The target is a DUF2284 domain-containing protein from Bacillota, possibly a single domain of it.

Target sequence: MRVTTLLNKHAQAFAILNTGEIRFDPAFRVSCESNACGFYGACWMCPPDVGDVHVLMARAKSYEHALVFQTVHEIADSFDIEGMRRASKQHNRLIYQLRRAAERQVMDCFLLGAGACGGCKTCARKKNEPCTHPDRAVVPLEAAGVDVYQLAKLSGLPYMNGKNTVTYFGALFYRGNT

Starting minibinder: MEKSFDEYLESTGLEYSEEVKKEAKRLFLEYLKEGKIPFFGKQMMNNLIYQIAQEAIELIKKRKKQ

Co-folded model of the target and the binder:
Amino acid sequence: MRVTTLLNKHAQAFAILNTGEIRFDPAFRVSCESNACGFYGACWMCPPDVGDVHVLMARAKSYEHALVFQTVHEIADSFDIEGMRRASKQHNRLIYQLRRAAERQVMDCFLLGAGACGGCKTCARKKNEPCTHPDRAVVPLEAAGVDVYQLAKLSGLPYMNGKNTVTYFGALFYRGNT
Amino acid sequence: MEKSFDEYLESTGLEYSEEVKKEAKRLFLEYLKEGKIPFFGKQMMNNLIYQIAQEAIELIKKRKKQ
């Protein structure tokens, strides 16, 4: 199944930007580095182990296009923590399908996801061991200096989709055709 | 964590009245004292903050009707 077919089936909405429209800023990585979310040093795909923000930014900037997409999920109430986690896992399933589709299409691309990688229940980083699932590893958008609110504005996608919903974003930076 | 809430709210880029910000912060701190705020990644935490702000808006509306 092709990348665009998967997005039409499983994403709430998507749009294509020219990568030059995106403002990359190392400052957007700071919240991950402050350990405010609890993943600093606990995930190979998160700071500091994911690597230098300037290297990740340069990689993303090397692509001409950014395919920005969102998934939207209903939750039971404003504090449905378990529902938010289930929604994150559903979003990551689409991320993994897009990665496989991009590989089958032999796309030259860089796929960035929502939050921590989420490819394993417990990241091998916590045991100081090599990543056991490099085929699932996904770098979060913020670790590469990308702000999701800015992406939503630039792409015309709603940043949030209303009460009792959660919205997650990803981006596929690519060159050539989808 | 109080400083973390202000940082998260600002990072959403959404505009809220000062009344809504104050009420949302009160709700967040209450949940935090009860041990209900988990560690989340950036996008998931922004979604939680958005939902708490929506709850604050509803509470303010109910108060104004009374």

All structures and binding effects here are computed estimates that no experiment has tested.

## Positions 39 and 48

What happens when the binder takes two swaps, F39Y in a loop and L48M in helix 3? Computed binding goes down, so the starting design remains the reference, the best design so far. Y39 keeps the target's C37 but loses G38, while M48 keeps the target's F79 and M84 but loses I81. Either loss could be responsible.

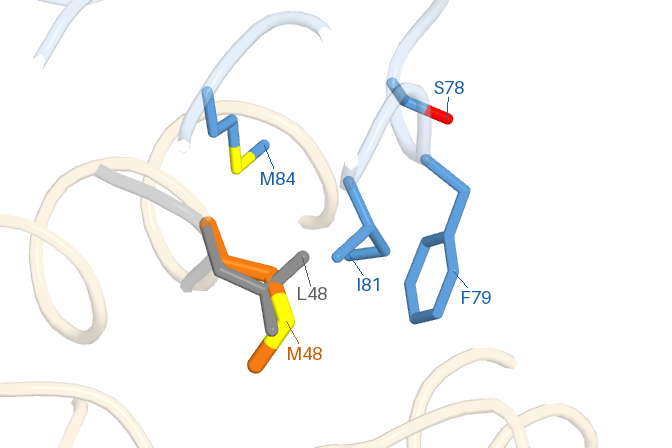
L48M beside target S78, F79, I81 and M84, with the old side chain gray, the new one orange and target residues blue. Throughout, dashed lines are the polar contacts of just the one model drawn; the text goes by what most predictions agree on, which may be fewer bonds.

## Position 51

Does shortening a helix 3 amide with Q51N matter? Computed binding holds about level, and the reference keeps Q51. Glutamine touches the target's I75 and S78 and hydrogen bonds to the backbone of G162, N164 and T165. Asparagine gives up I75 and G162, but new contacts from binder Q54 and E58 to target K163 may compensate.

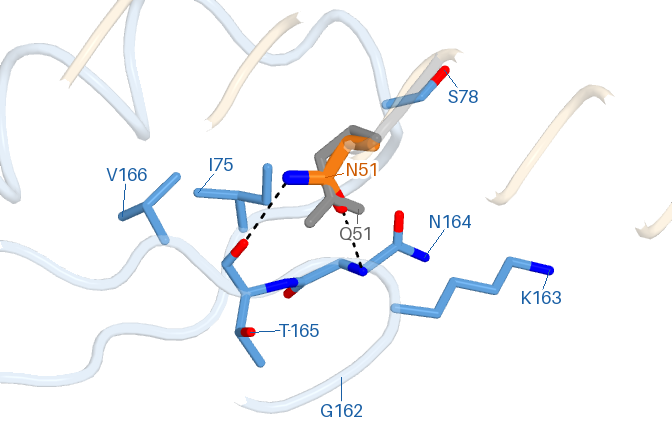
Q51N with target I75, S78 and G162 through V166.

## Position 50

How does a larger ring fare in helix 3, with Y50W? The predicted effect is negative, and Y50 stays. Both rings rest on the target's M160 and G162, and tryptophan also reaches K163. However, tyrosine's hydrogen bond to the G162 backbone disappears, and binder F40 and M44 lose some packing. The extra surface apparently cannot repay those losses.

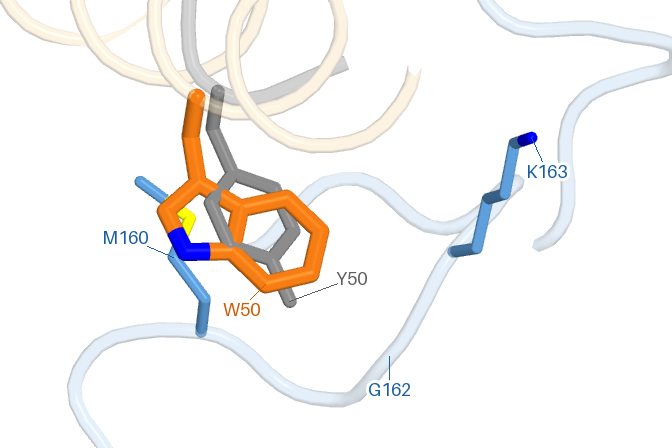
Y50W with target M160, G162 and K163.

## Positions 36 and 43

What about two new aromatics, K36F in the loop and Q43Y in helix 3? Computed binding falls sharply, and both are dropped. In the reference, K36 lies against the target's F79, while Q43 touches A114, V148 and F169 and hydrogen bonds to the F169 backbone. The candidate has no reliable modeled placement, so crowding at position 43 is only a guess.

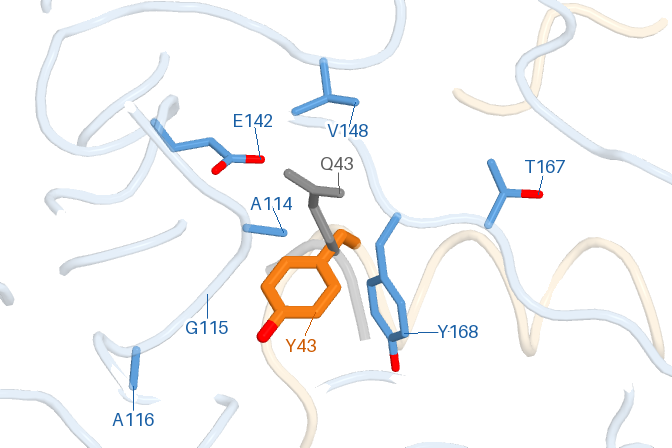
Q43Y among target A114, E142, V148, T167 and Y168.

## Positions 31 and 42

Suppose arginine enters helices 2 and 3, through Y31R and K42R? Computed binding goes up, and this candidate becomes the reference. R31 lies against the target's F79, as tyrosine did. R42 keeps lysine's contact with the acidic E142 and also reaches target S31. Elsewhere, binder F39 gains a contact with target A36, F40 a backbone hydrogen bond to it, and M44 a contact with S88. The broader interface may explain the gain, but neither swap can claim it alone.

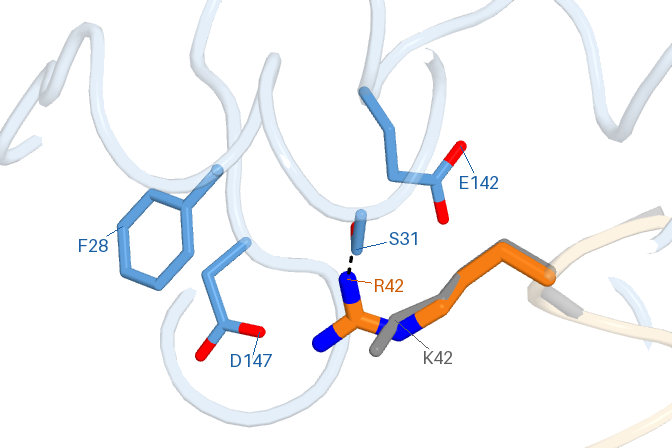
K42R with target F28, S31, E142 and D147.

## Position 31

Would a branched hydrophobic residue serve here, with R31I? The predicted effect is negative, so R31 remains. Isoleucine still touches the target's F79, but binder K36 and I37 leave that ring and P38 leaves I81. The loop instead makes backbone hydrogen bonds to target R85, which suggests that position 31 influences how the loop sits.

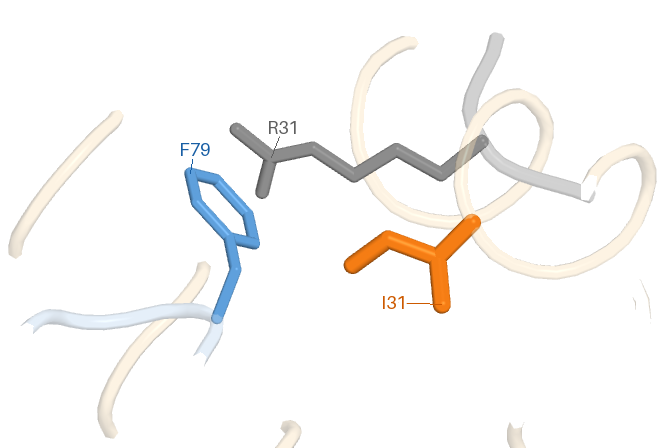
R31I beside target F79.

## A ring at position 47

Can helix 3 accommodate N47F? Computed binding drops steeply, and N47 stays. Asparagine nestles against the target's M160 and V166 and hydrogen bonds to the T167 backbone. Phenylalanine cannot make that bond with its side chain and is probably too bulky, though the modeled complex is too uncertain to show this.

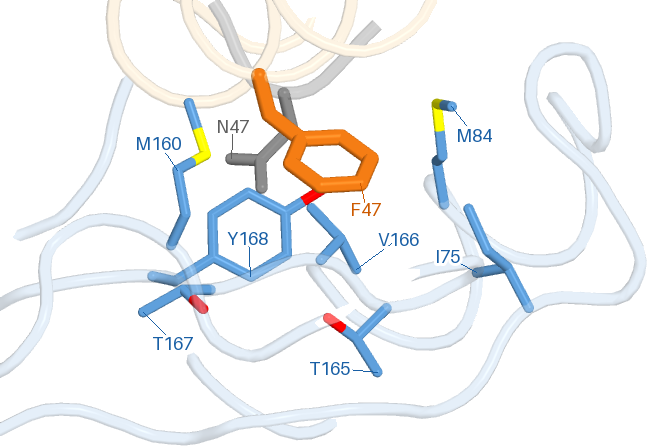
N47F among target I75, M84, M160 and T165 through Y168.

## An amide at position 47

And if the amide is kept but lengthened, with N47Q? The predicted effect is strongly negative, and the reference is unchanged. Glutamine preserves asparagine's contacts, including the hydrogen bond, and adds packing on the target's T167 and Y168. Meanwhile binder F40 loses its hold on target A36 and R85. The extra length may displace the binder, but the contacts do not explain so large a drop.

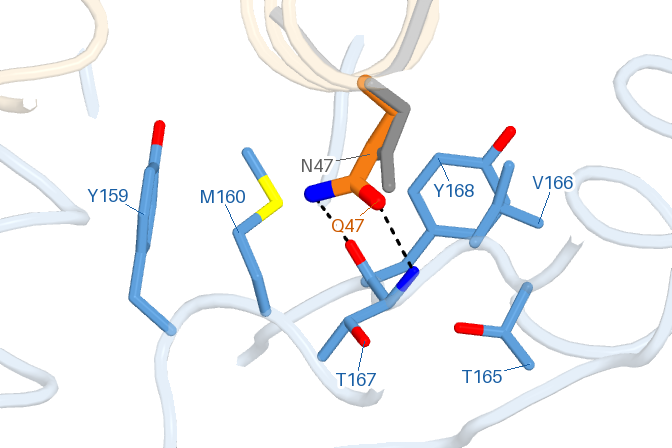
N47Q with target Y159, M160 and T165 through Y168.

## Positions 39 and 52

What follows from F39H in the loop and I52V in helix 3? The predicted effect is about neutral, and neither is adopted. Histidine keeps the target's C37 and replaces packing on A36 with a hydrogen bond to its backbone, perhaps offsetting the backbone bonds that binder F40 loses. Valine only grazes target F79, which isoleucine packs against.

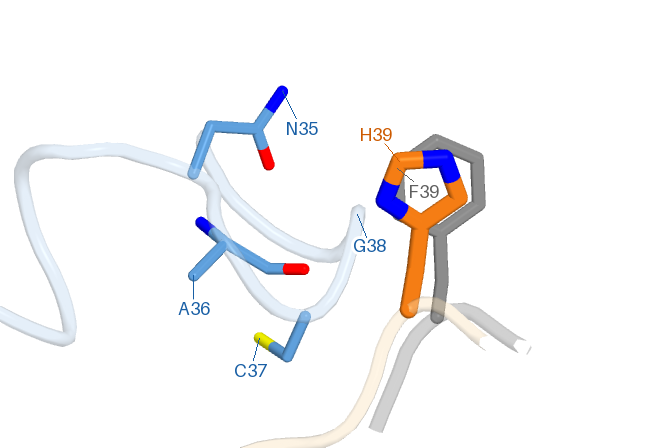
F39H beside target N35, A36, C37 and G38.

## Position 55

Is a shorter acid enough in helix 3, with E55D? Computed binding goes down, so E55 is retained. Both acids hydrogen bond to the target's S78, but only glutamate also packs against it. Binder contacts with target A36 and S31 vanish as others appear, so the shorter reach may shift the whole fit.

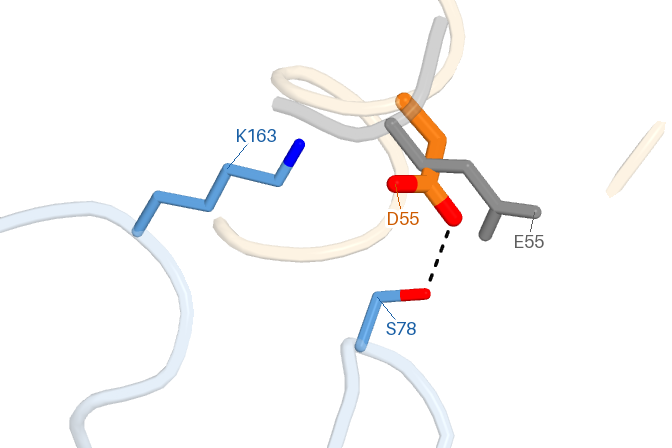
E55D with target S78 and K163.

## Positions 47 and 51

What if N47L and Q51Y replace two amides together? The predicted effect is heavily negative, and both amides stay. Their hydrogen bonds to the target backbone at G162, N164, T165 and T167 would be hard for leucine and tyrosine to reproduce. That is an inference, since no dependable binding arrangement emerges.

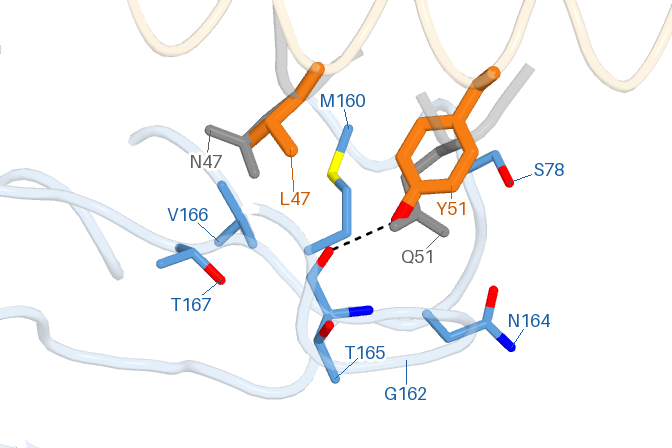
Q51Y and N47L with target S78, M160, G162 and N164 through T167.

## Positions 42 and 51

How does helix 3 respond to R42W with Q51R? Computed binding plunges, and the candidate is set aside. Tryptophan removes the positive charge beside the target's E142, while arginine puts a long, charged group where an amide bonded to the target backbone. Either could be harmful, and the model cannot place this binder with confidence.

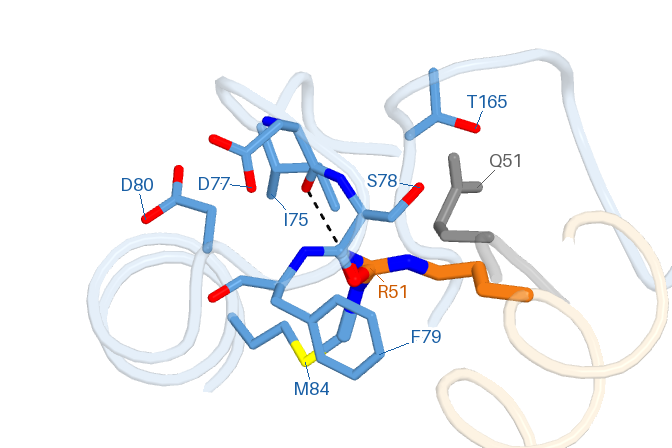
Q51R among target I75, D77 through D80, M84 and T165.

## Positions 39 and 46

What do F39V in the loop and N46E in helix 3 bring? The predicted effect is negative, and neither carries forward. Valine leaves the target's A36 and C37 for G38 and the target's own F39. Glutamate keeps asparagine's hydrogen bond to target Y159 but sits near the acidic E142 and D147. Charge repulsion is plausible, although the altered loop could also be the cause.

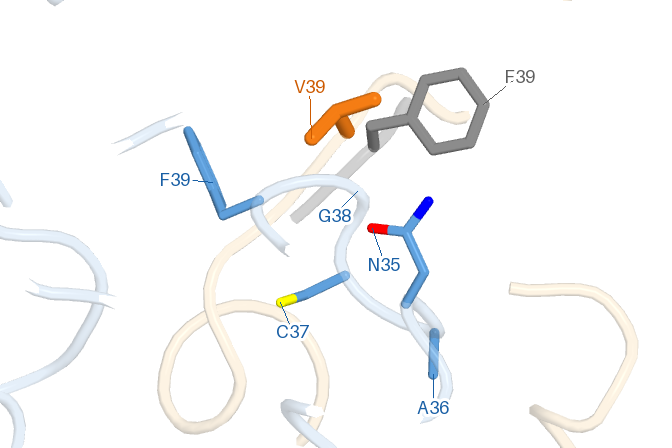
Binder F39V with target N35 through F39.

## Position 46

What does N46I do on its own? Computed binding rises, making this candidate the new reference. The hydrogen bond to the target's Y159 gives way to packing against that residue, and the gain comes even though binder R42 loses target S31. A nonpolar surface probably suits this tyrosine better than a polar group that must shed water to bind.

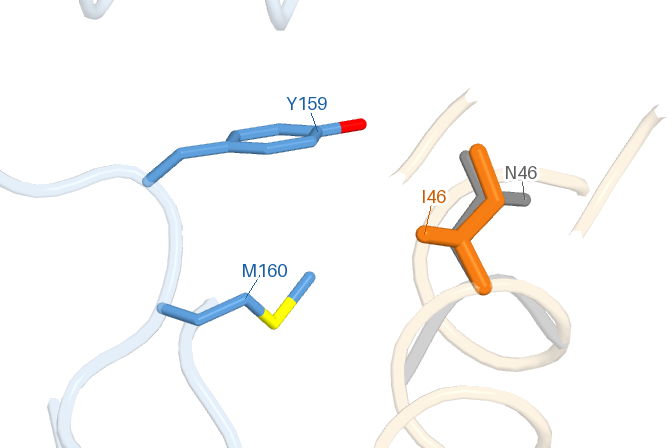
N46I beside target Y159 and M160.

## Positions 40 and 51

What comes of pairing the loop swap F40M with Q51N? Computed binding is essentially unchanged, and the reference stands. Methionine gives up the ring's packing on the target's I81, M84 and R85, but its backbone hydrogen bonds to A36 and C37, perhaps balancing the loss. N51 again keeps its bonds to the target backbone at N164 and T165.

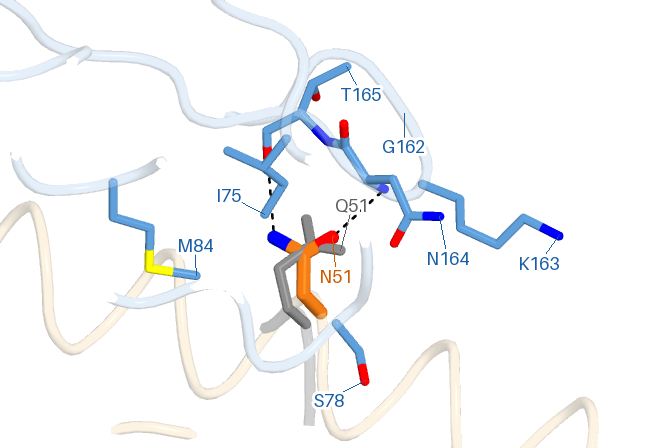
Q51N with target I75, S78, M84 and G162 through T165.

## Position 8

Does Y8T in helix 1 make a difference? The predicted effect is negative, and Y8 is kept. Tyrosine only brushes the target's A36 in the reference, and threonine makes no lasting contact. So small a change at the interface hardly explains the result; the ring may help support the binder's own fold.

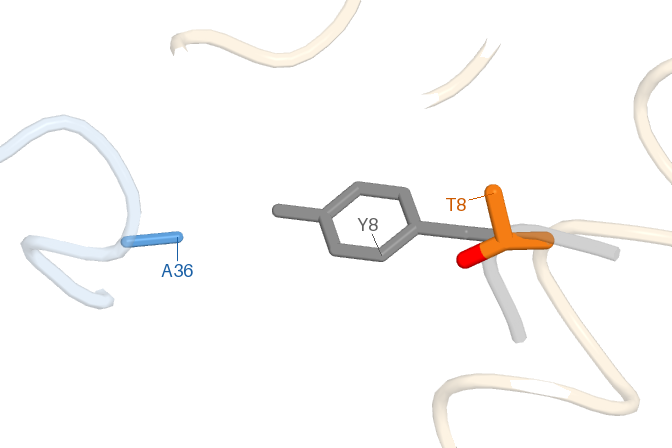
Y8T near target A36.

## Positions 43 and 55

Can helix 3 take the hydrophobic pair Q43I and E55L? Computed binding goes far down, and both are discarded. I43 still touches the target's A114 and V148 and adds Y168, but loses the hydrogen bond to the F169 backbone. L55 touches target S78 without bonding to it. Those lost bonds may outweigh a new salt bridge from binder R42 to target E142, though the two swaps cannot be separated.

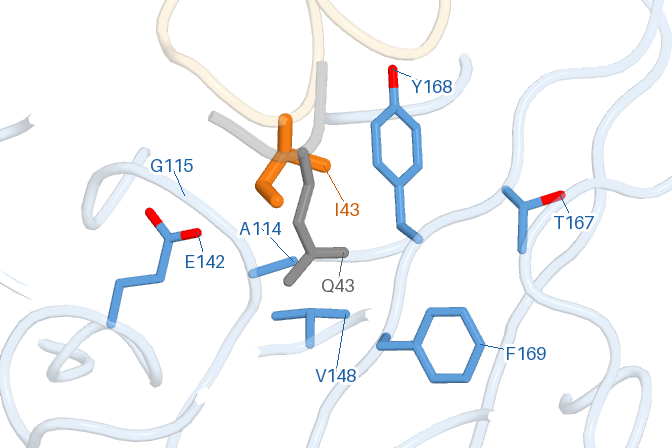
Q43I among target A114, E142, V148 and T167 through F169.

## What this target wants

The best design carries Y31R, K42R and N46I. Its computed binding is far above that of the start, and its modeled interface is confident.

Final sequence: MEKSFDEYLESTGLEYSEEVKKEAKRLFLERLKEGKIPFFGRQMMINLIYQIAQEAIELIKKRKKQ

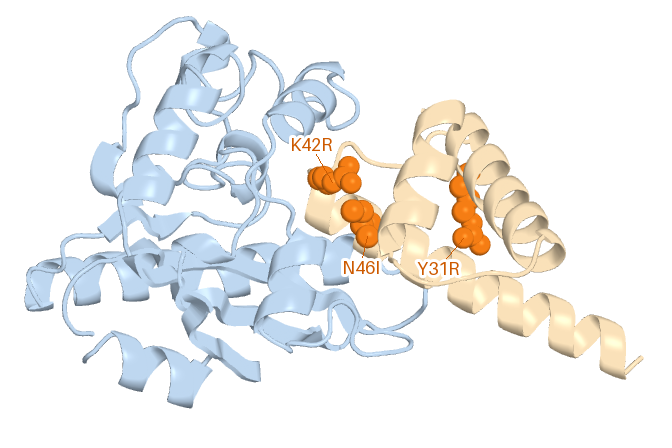
The final complex, with the target pale blue, the binder pale orange and the side chains that differ from the start as orange spheres.

The predictions favor a helix 3 whose polar side chains bond to the target's backbone: Q43 to F169, N47 to T167, Y50 to G162, and Q51 to G162, N164 and T165. Position 47 appears to need a short amide, while 51 tolerates either amide. At 55, glutamate is preferred to aspartate beside target S78.

Around these, the models favor nonpolar packing, with I46 on target Y159 and binder I37, P38, F40, M44, L48 and I52 over the patch around target F79, I81 and M84. They also favor the arginine pair at 31 and 42, and keeping Y8. They disfavor bulkier residues at 47 and 50 and isoleucine at 31. On the less certain evidence of paired swaps, they also warn against hydrophobic replacements at 43, large side chains at 51, and an acid at 46 near the target's E142 and D147.